Interviewer: How does a binder cover a greasy patch while also satisfying the backbone hydrogen bonds of an open strand edge? That is the problem posed by this site on a bacterial NAD(P)-binding domain-containing protein.

The target sequence is: MTRIGFIGLGNMGGPMAANLARAGHRVQVFDLVAESLIRAIEAGCIAAGDAREAVSGCELVISMLPAGE

The starting minibinder, 83 residues long, is: MSEEEKKLKEKIEERKKLLEKYKKIFEELGYKKLGVKSEFGPLYIYSKIKNKEEREKKLKEILKILIKVFEENGVKYEINFEQ

The two are predicted to dock like this:
């Protein structure tokens, strides 16, 4: 079990965070889009109020912010 | 330049600023950066784990889970380690 902060819960990041939680890791998450946070909570993630809180007490931090092309 | 192209450029620039903001925040907190470049966008992994062997073991496990999403969606990616 690894304590993980995950920033960016879009099309790729959301499923990534969900897979990490499903594997038994403690995943704290943040995204600007409230619906993405709700889906992550449903998958077993812990929602944070901002990016700094999401990475608090974590061993790893992951960001997945798509380019937007 | 069309209005649509102008809006896209603005979104791209805003995302670049967000990436730099998060990078600075995580570095201030003592995290070190690793990267996976993909056609969808950058996947960055940061660590506070000091022991190199422990760090590499955990990163290998976590990275497998992350890139599985790229593979399931047909996304091309390249793993690049930065120091």
């Amino acid at each position: 079990m690894t304590r993980i902060g995950f920033i960016g819960l879009g099309n790729m990041g959301g499923p990534m965070a969900a897979n990490l939680a499903r594997a038994g890791h403690r995943v704290q998450v943040f995204d600007l889009v409230a619906e993405s946070l709700i889906r992550a909570i449903e998958a077993g993630c812990i929602a944070a109020g901002d990016a700094r809180e999401a990475v608090s007490g974590c061993e790893l931090v992951i960001s997945m912010l798509p380019a937007g092309e | 330049m069309s209005e649509e192209e102008k809006k896209l450029k603005e979104k791209i620039e805003e995302r670049k600023k967000l990436l730099e903001k998060y990078k600075k925040i995580f570095e201030e907190l003592g995290y070190k950066k690793l990267g996976v470049k993909s056609e969808f966008g950058p996947l960055y992994i940061y660590s506070k784990i000091k022991n190199k062997e422990e760090r590499e073991k955990k990163l290998k496990e976590i990275l497998k889970i992350l890139i599985k999403v790229f593979e399931e969606n047909g996304v091309k990616y390249e793993i690049n380690f930065e120091q």

Designer: The structures and outcomes here are all computed, with no affinity measurements behind them. The starting binder pairs its second strand with target Val61 and Ser63. Its first helix rests against target Ile7 and Leu65, and its second covers target Met12, Met16 and Leu20.

Interviewer: Does binding get worse or better on changing binder Phe40 to Glu?

Designer: Better, the prediction says, and the change is kept. Either residue in this loop touches target Met12 and makes a backbone hydrogen bond with target Ala67, so the ring seems dispensable. Binder Phe26 also reaches target Ile7, but the contacts offer no clear cause.

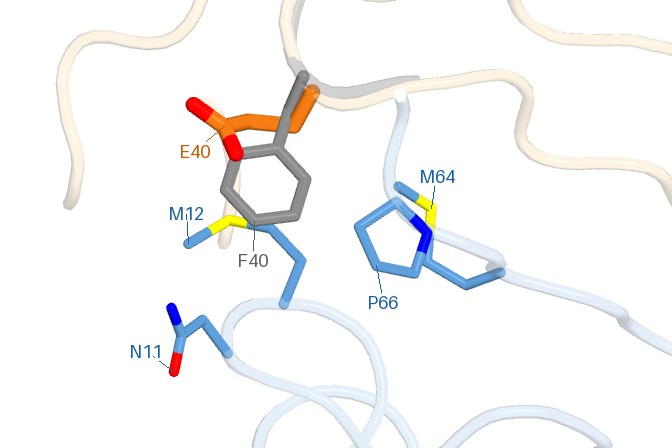
Phe40 to Glu, with the old side chain gray, the new one orange, and target Asn11, Met12, Met64 and Pro66 blue. Dashes in these pictures mark polar contacts in a single prediction; the discussion ignores those that don't recur across predictions.

Interviewer: Does Tyr44 to Arg leave affinity intact?

Designer: Yes, predicted affinity is about the same, so Tyr stays. This strand position bonds to target Ser63 through its backbone, which Arg can do equally well.

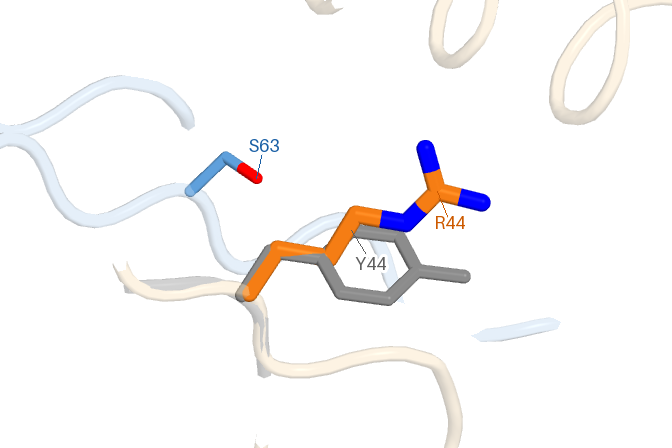
Tyr44 to Arg, beside target Ser63.

Interviewer: Would Ile25 to Thr, Leu29 to Phe, Glu40 to Arg and Glu54 to Ala give a firmer hold?

Designer: No, the modelled hold is about as firm as before, and none is kept. Phe29, on the binder's first helix, gains packing along target Cys58 to Val61, and Ala54 removes a negative charge near target Glu59. However, binder Lys58 loses its salt bridge to that glutamate, so gains and losses may cancel.

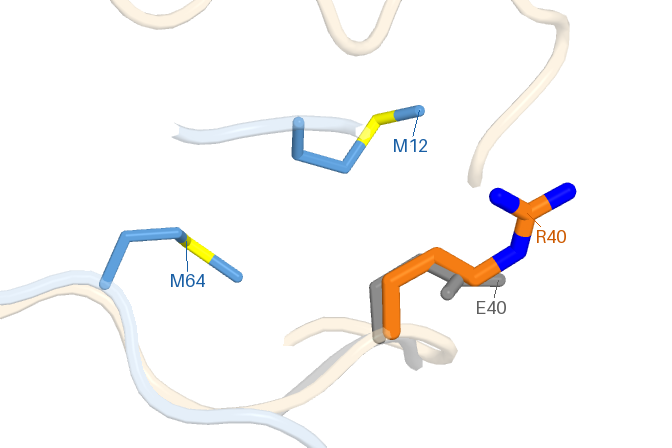
Glu40 to Arg, near target Met12 and Met64.

Interviewer: Is binding worse or better with Ile49 to His?

Designer: Worse, by prediction, so Ile stays. In this loop, His keeps the packing against target Glu59, adds a hydrogen bond to it and reaches target Leu60. Binder Glu61 loses its bond to target His25, though that alone hardly explains the drop.

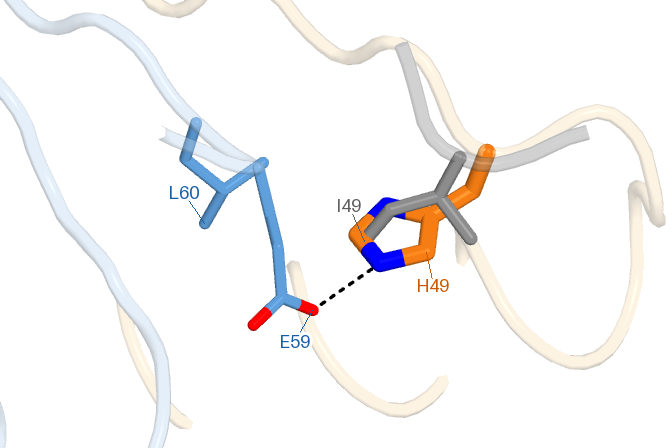
Ile49 to His, beside target Glu59 and Leu60.

Interviewer: Does affinity survive Gly41 to Asn, Tyr46 to Lys, Ile49 to Thr and Ile65 to Val?

Designer: No, predicted affinity drops sharply. Binder Lys46 keeps its backbone bond to target Val61 but loses the ring's packing, and binder Thr49 only grazes target Glu59. Asn41 presses on target Met12 and Met64 from the binder's loop, while nearby Leu43 leaves target Met16. Crowding is plausible, but no change is isolated.

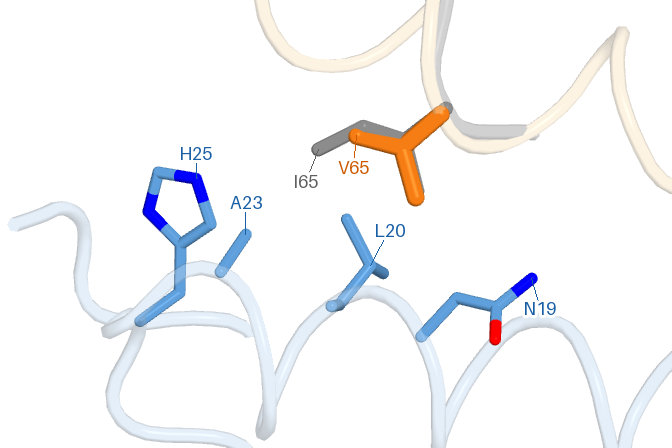
Ile65 to Val, near target Asn19, Leu20, Ala23 and His25.

Interviewer: Would the binder hold more firmly with Glu61 to Asn, Ile62 to Tyr, Val69 to Trp and Val75 to Gln?

Designer: No, far less firmly in the prediction, which cannot place it reliably. Binder Ile62 and Val69 normally face the target's greasy patch from the second helix. Large rings may not fit there, but there are no trustworthy new contacts to check.

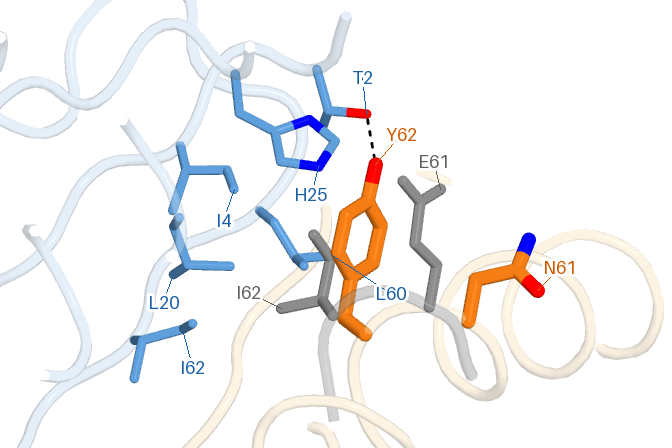
Ile62 to Tyr and Glu61 to Asn, near target Ile4, Leu20, His25 and Leu60.

Interviewer: Does Tyr31 to Ile make binding worse or better?

Designer: Most likely neither, according to the model, and Tyr stays. Ile gives up this loop's hydrogen bonds to the backbone of target Val55 and Cys58, along with packing on target Val61. Those contacts apparently contribute little.

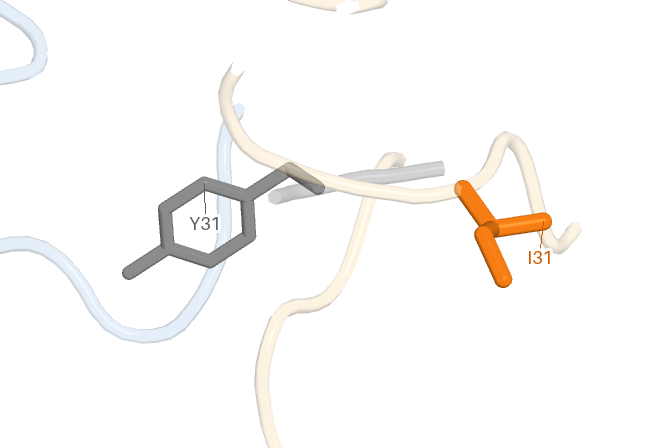
Tyr31 to Ile, with the old binder laid onto the new pose.

Interviewer: Is affinity intact after Glu28 to Thr, Tyr31 to Val, Glu40 to Gln and Leu66 to Gln?

Designer: Yes, computed affinity is about level, and nothing is adopted. Gln66, on the binder's second helix, still lies against target Met16 and Leu20, though it loses target Ile62. Its methylene groups may partly stand in for leucine. Binder Thr28 and Val31 make no lasting contact.

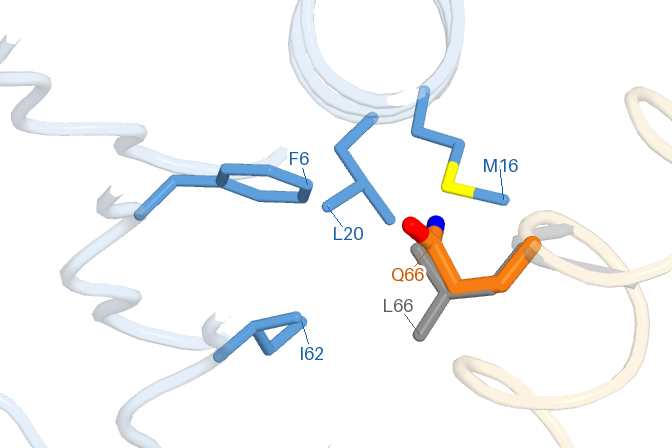
Leu66 to Gln, near target Phe6, Met16, Leu20 and Ile62.

Interviewer: Would Leu18 to Tyr, Gly41 to Ile, Ile62 to Gln and Ile65 to Leu tighten the hold?

Designer: No, the predicted hold is much weaker. Binder Gln62 retains its packing and adds hydrogen bonds to target Thr2 and His25. But binder Ile41 now meets target Met12 and Met64, while its neighbor Glu40 loses target Met12 and Ala67, and binder Leu43 loses target Met16. A disturbed loop is one possible cause.

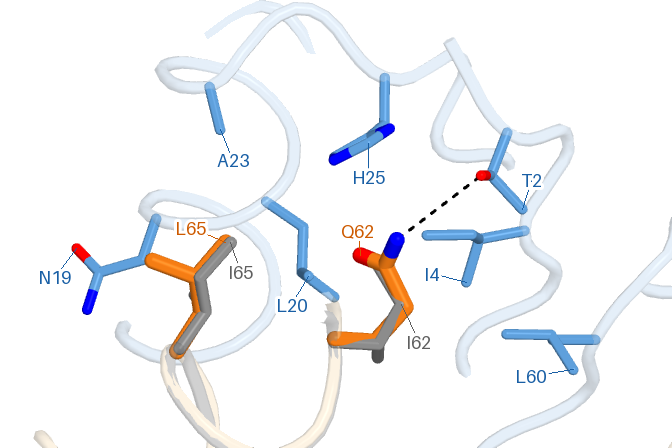
Ile62 to Gln and Ile65 to Leu, near target Thr2, Asn19, Leu20 and His25.

Interviewer: Is binding worse or better with Lys11 to Ile and Tyr44 to Phe?

Designer: Neither, as modelled, so both are left behind. Binder Ile11 picks up target Val33 from the first helix, and binder Phe44 preserves the backbone bond to target Ser63. Again, that pairing seems indifferent to the side chain.

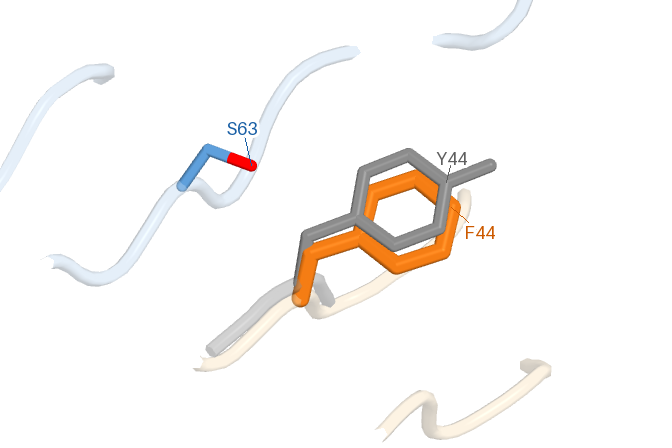
Tyr44 to Phe, beside target Ser63.

Interviewer: Do Phe26 to Tyr, Glu28 to Lys, Leu43 to Gln and Phe70 to Ser preserve affinity?

Designer: No, expected affinity drops. Phe70, on the binder's second helix, covers target Met12, Met16 and Met64, whereas Ser scarcely reaches the first two. Binder Gln43 also loses target Met16. Uncovering these methionines probably hurts, although the changes are not separated.

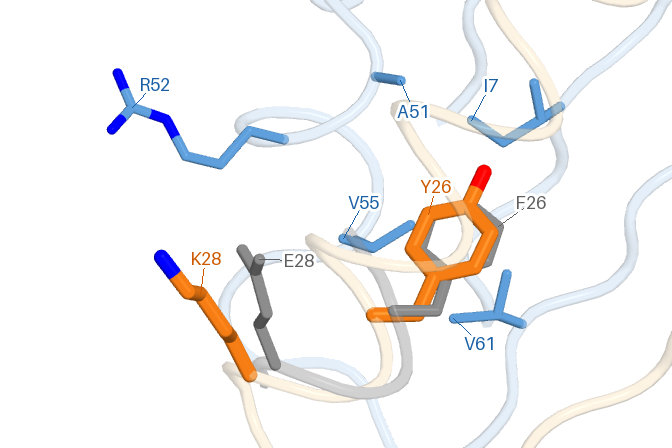
Phe26 to Tyr and Glu28 to Lys, near target Ile7, Arg52, Val55 and Val61.

Interviewer: Would the binder grip more firmly with Glu27 to Lys?

Designer: No, about as firmly as before in the model, so Glu stays. Neither residue at this first-helix position contacts the target consistently, which may be why reversing the charge matters little.

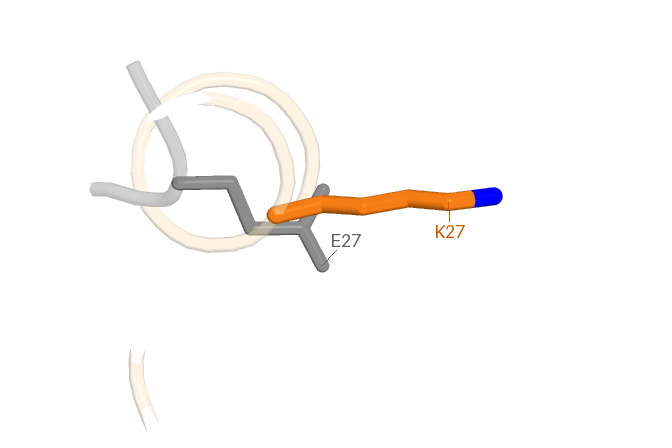
Glu27 to Lys on the binder.

Interviewer: Does binding get worse or better with Gly41 to Phe, Leu43 to Phe, Lys58 to Tyr and Ile65 to Trp?

Designer: Far worse, by prediction, with no dependable bound arrangement. The old residues all lie at the interface, with binder Leu43 against target Met16 and Met64, and binder Ile65 against target Asn19 and Leu20. So much aromatic bulk may keep the surfaces from meeting.

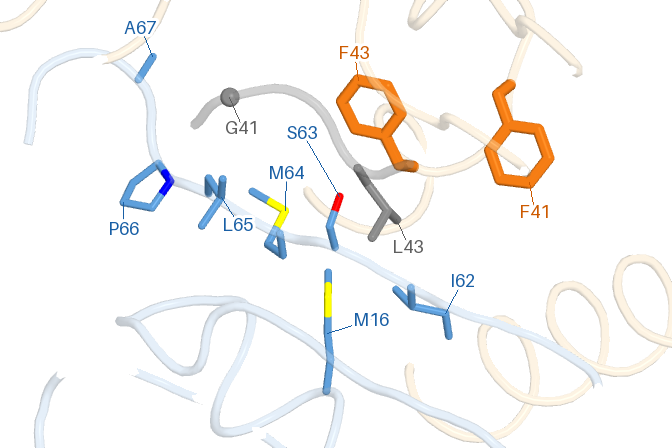
Leu43 to Phe and Gly41 to Phe, laid onto the earlier design's pose near target Met16, Met64 and Pro66.

Interviewer: Do Gly35 to Glu and Asn80 to Asp leave affinity intact?

Designer: Predicted affinity actually increases, and both join the best design so far. Neither position, in the first strand and a late loop respectively, has a steady target contact before or after. Elsewhere, binder Tyr22 gains a bond to the backbone of target Arg52, and binder Tyr44 meets target Leu65. The effect may be indirect.

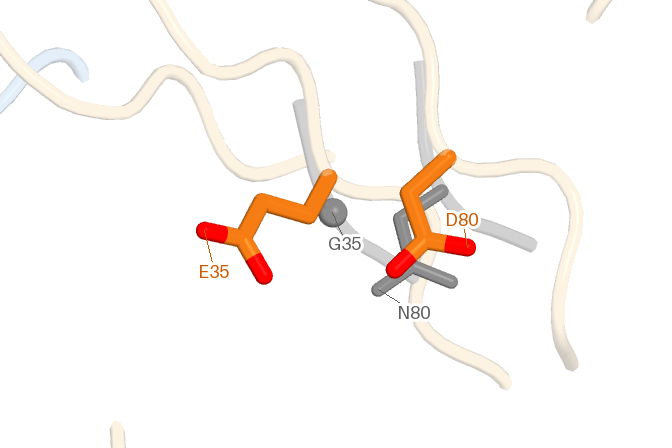
Gly35 to Glu and Asn80 to Asp on the binder.

Interviewer: Would Leu19 to Gln and Glu28 to Lys give a firmer hold?

Designer: No, the computed hold is less firm. Leu19, on the binder's first helix, nestles against target Ile7, Gly8 and Leu65. Gln loses the first two and hydrogen-bonds to target Ser63, while binder Lys28 stays clear. The new bonds may not repay the lost packing in this setting.

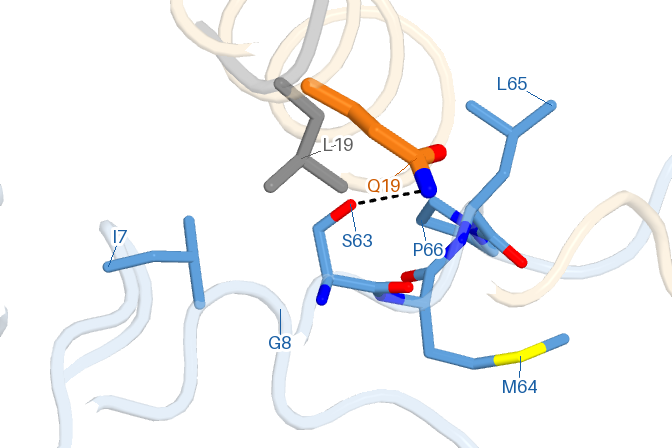
Leu19 to Gln, near target Ile7, Gly8, Ser63 and Leu65.

Interviewer: Is binding worse or better with Gly41 to Val, Tyr44 to Leu, Ile49 to Tyr and Val69 to Phe?

Designer: Worse in the prediction, and the binder shifts position. Its Val41 and Phe69 both reach target Met12, while its Leu44 loses target Leu65 and its Arg15 loses a salt bridge to target Asp31. Extra bulk near the methionines may be responsible.

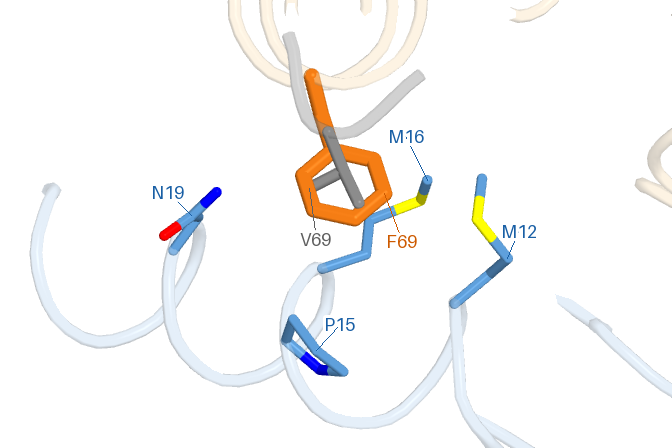
Val69 to Phe, near target Met12, Pro15, Met16 and Asn19.

Interviewer: Is affinity intact with Leu19 to Gln, Glu28 to Lys, Lys33 to Ala and Ile67 to Lys?

Designer: It is predicted to increase, and all four are carried forward. Binder Gln19 now bonds to target Ser63 and the backbone of target Leu65, against which binder Leu18 and Tyr22 also settle. The first two changes fare worse by themselves, so binder Ala33, Lys67 or both seem to make the difference. Neither contacts the target steadily, and how they help is unclear.

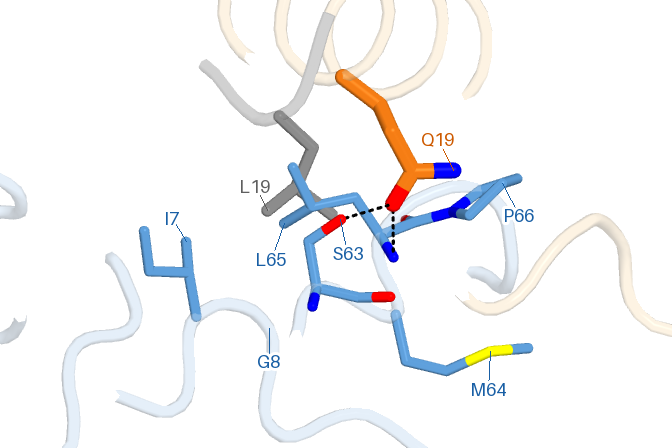
Leu19 to Gln, near target Ser63, Met64, Leu65 and Pro66.

Interviewer: Would the binder hold more firmly with Phe26 to Leu, Ile45 to Leu, Ser47 to Asp and Ile62 to Gln?

Designer: Yes, more firmly as modelled, making this the best design so far. Binder Gln62 trades packing on target Leu20 for a hydrogen bond to target His25, while binder Leu26, Leu45 and Asp47 only brush the target. Gln may suit this polar rim, but it also appears in a much weaker variant and cannot take sole credit.

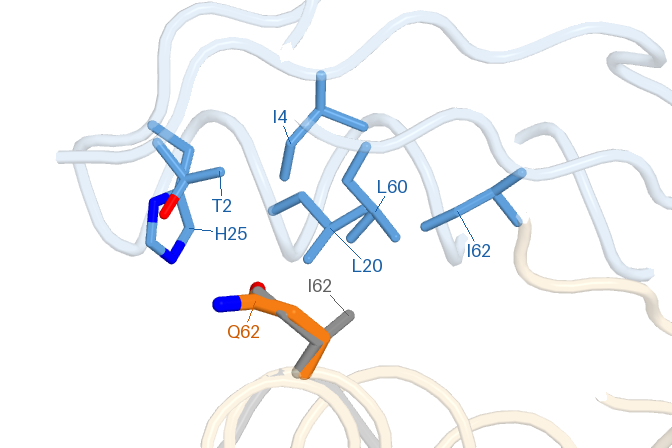
Ile62 to Gln, near target Leu20, His25 and Leu60.

Interviewer: Does binding get worse or better with Gln19 to Ile, Tyr22 to Leu, Glu40 to Gln and Asp47 to Gln?

Designer: Far worse, the model predicts. Binder Ile19 cannot make glutamine's hydrogen bonds to target Ser63 and the backbone of target Met64 and Leu65. Binder Leu22 keeps target Ile7 but loses target Ala51 and Leu65. Together these losses probably loosen the first helix.

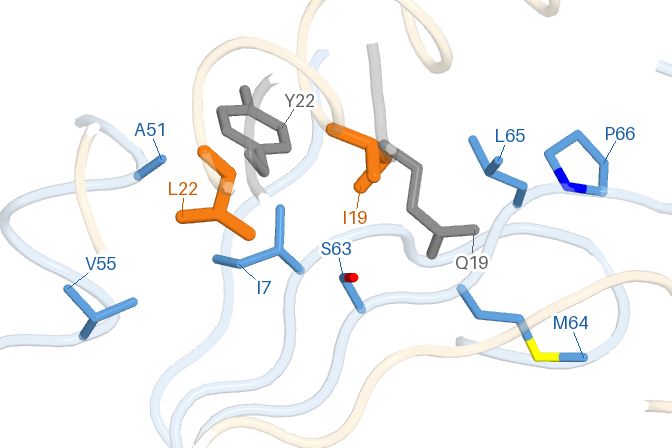
Gln19 to Ile and Tyr22 to Leu, near target Ile7, Ala51, Ser63 and Leu65.

Interviewer: Which design comes out best overall?

Designer: The one from the trial that adds Leu26, Leu45, Asp47 and Gln62 to the binder. It is predicted to bind far better than the start, with a confidently modelled interface.

Its sequence is: MSEEEKKLKEKIEERKKLQEKYKKILEKLGYKALEVKSEEGPLYLYDKIKNKEEREKKLKEQLKILKKVFEENGVKYEIDFEQ

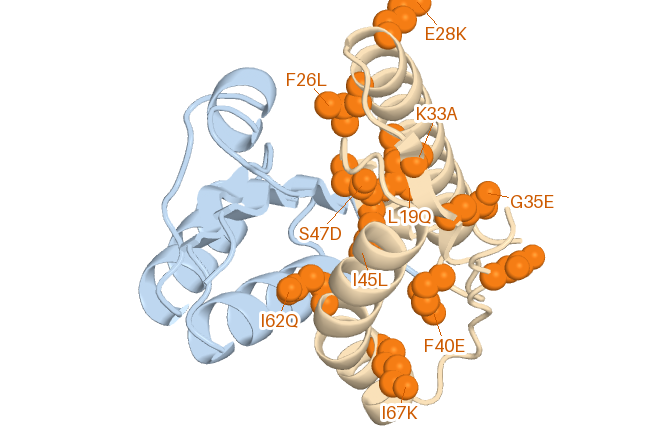
The final complex, with the target pale blue, the binder pale orange and side chains that differ from the start as orange spheres.

Interviewer: What does this target want from a binder?

Designer: The predictions favor a strand paired with target Ser63 and Val61 through binder positions 44 and 46, with some freedom of side chain at 44. They favor hydrophobic cover for target Met12, Met16 and Met64, supplied by binder Leu43, Leu66, Val69 and Phe70, and a ring at binder position 22 against target Ile7 and Leu65.

Around that core, they favor Glu over Phe at binder position 40 and, in the right company, hydrogen-bonding glutamines at 19 and 62. They lean against replacing binder Gly41, putting His at 49, adding large rings to the second helix's contact face, or making 43 and 70 polar together, though most of those warnings rest on combined changes.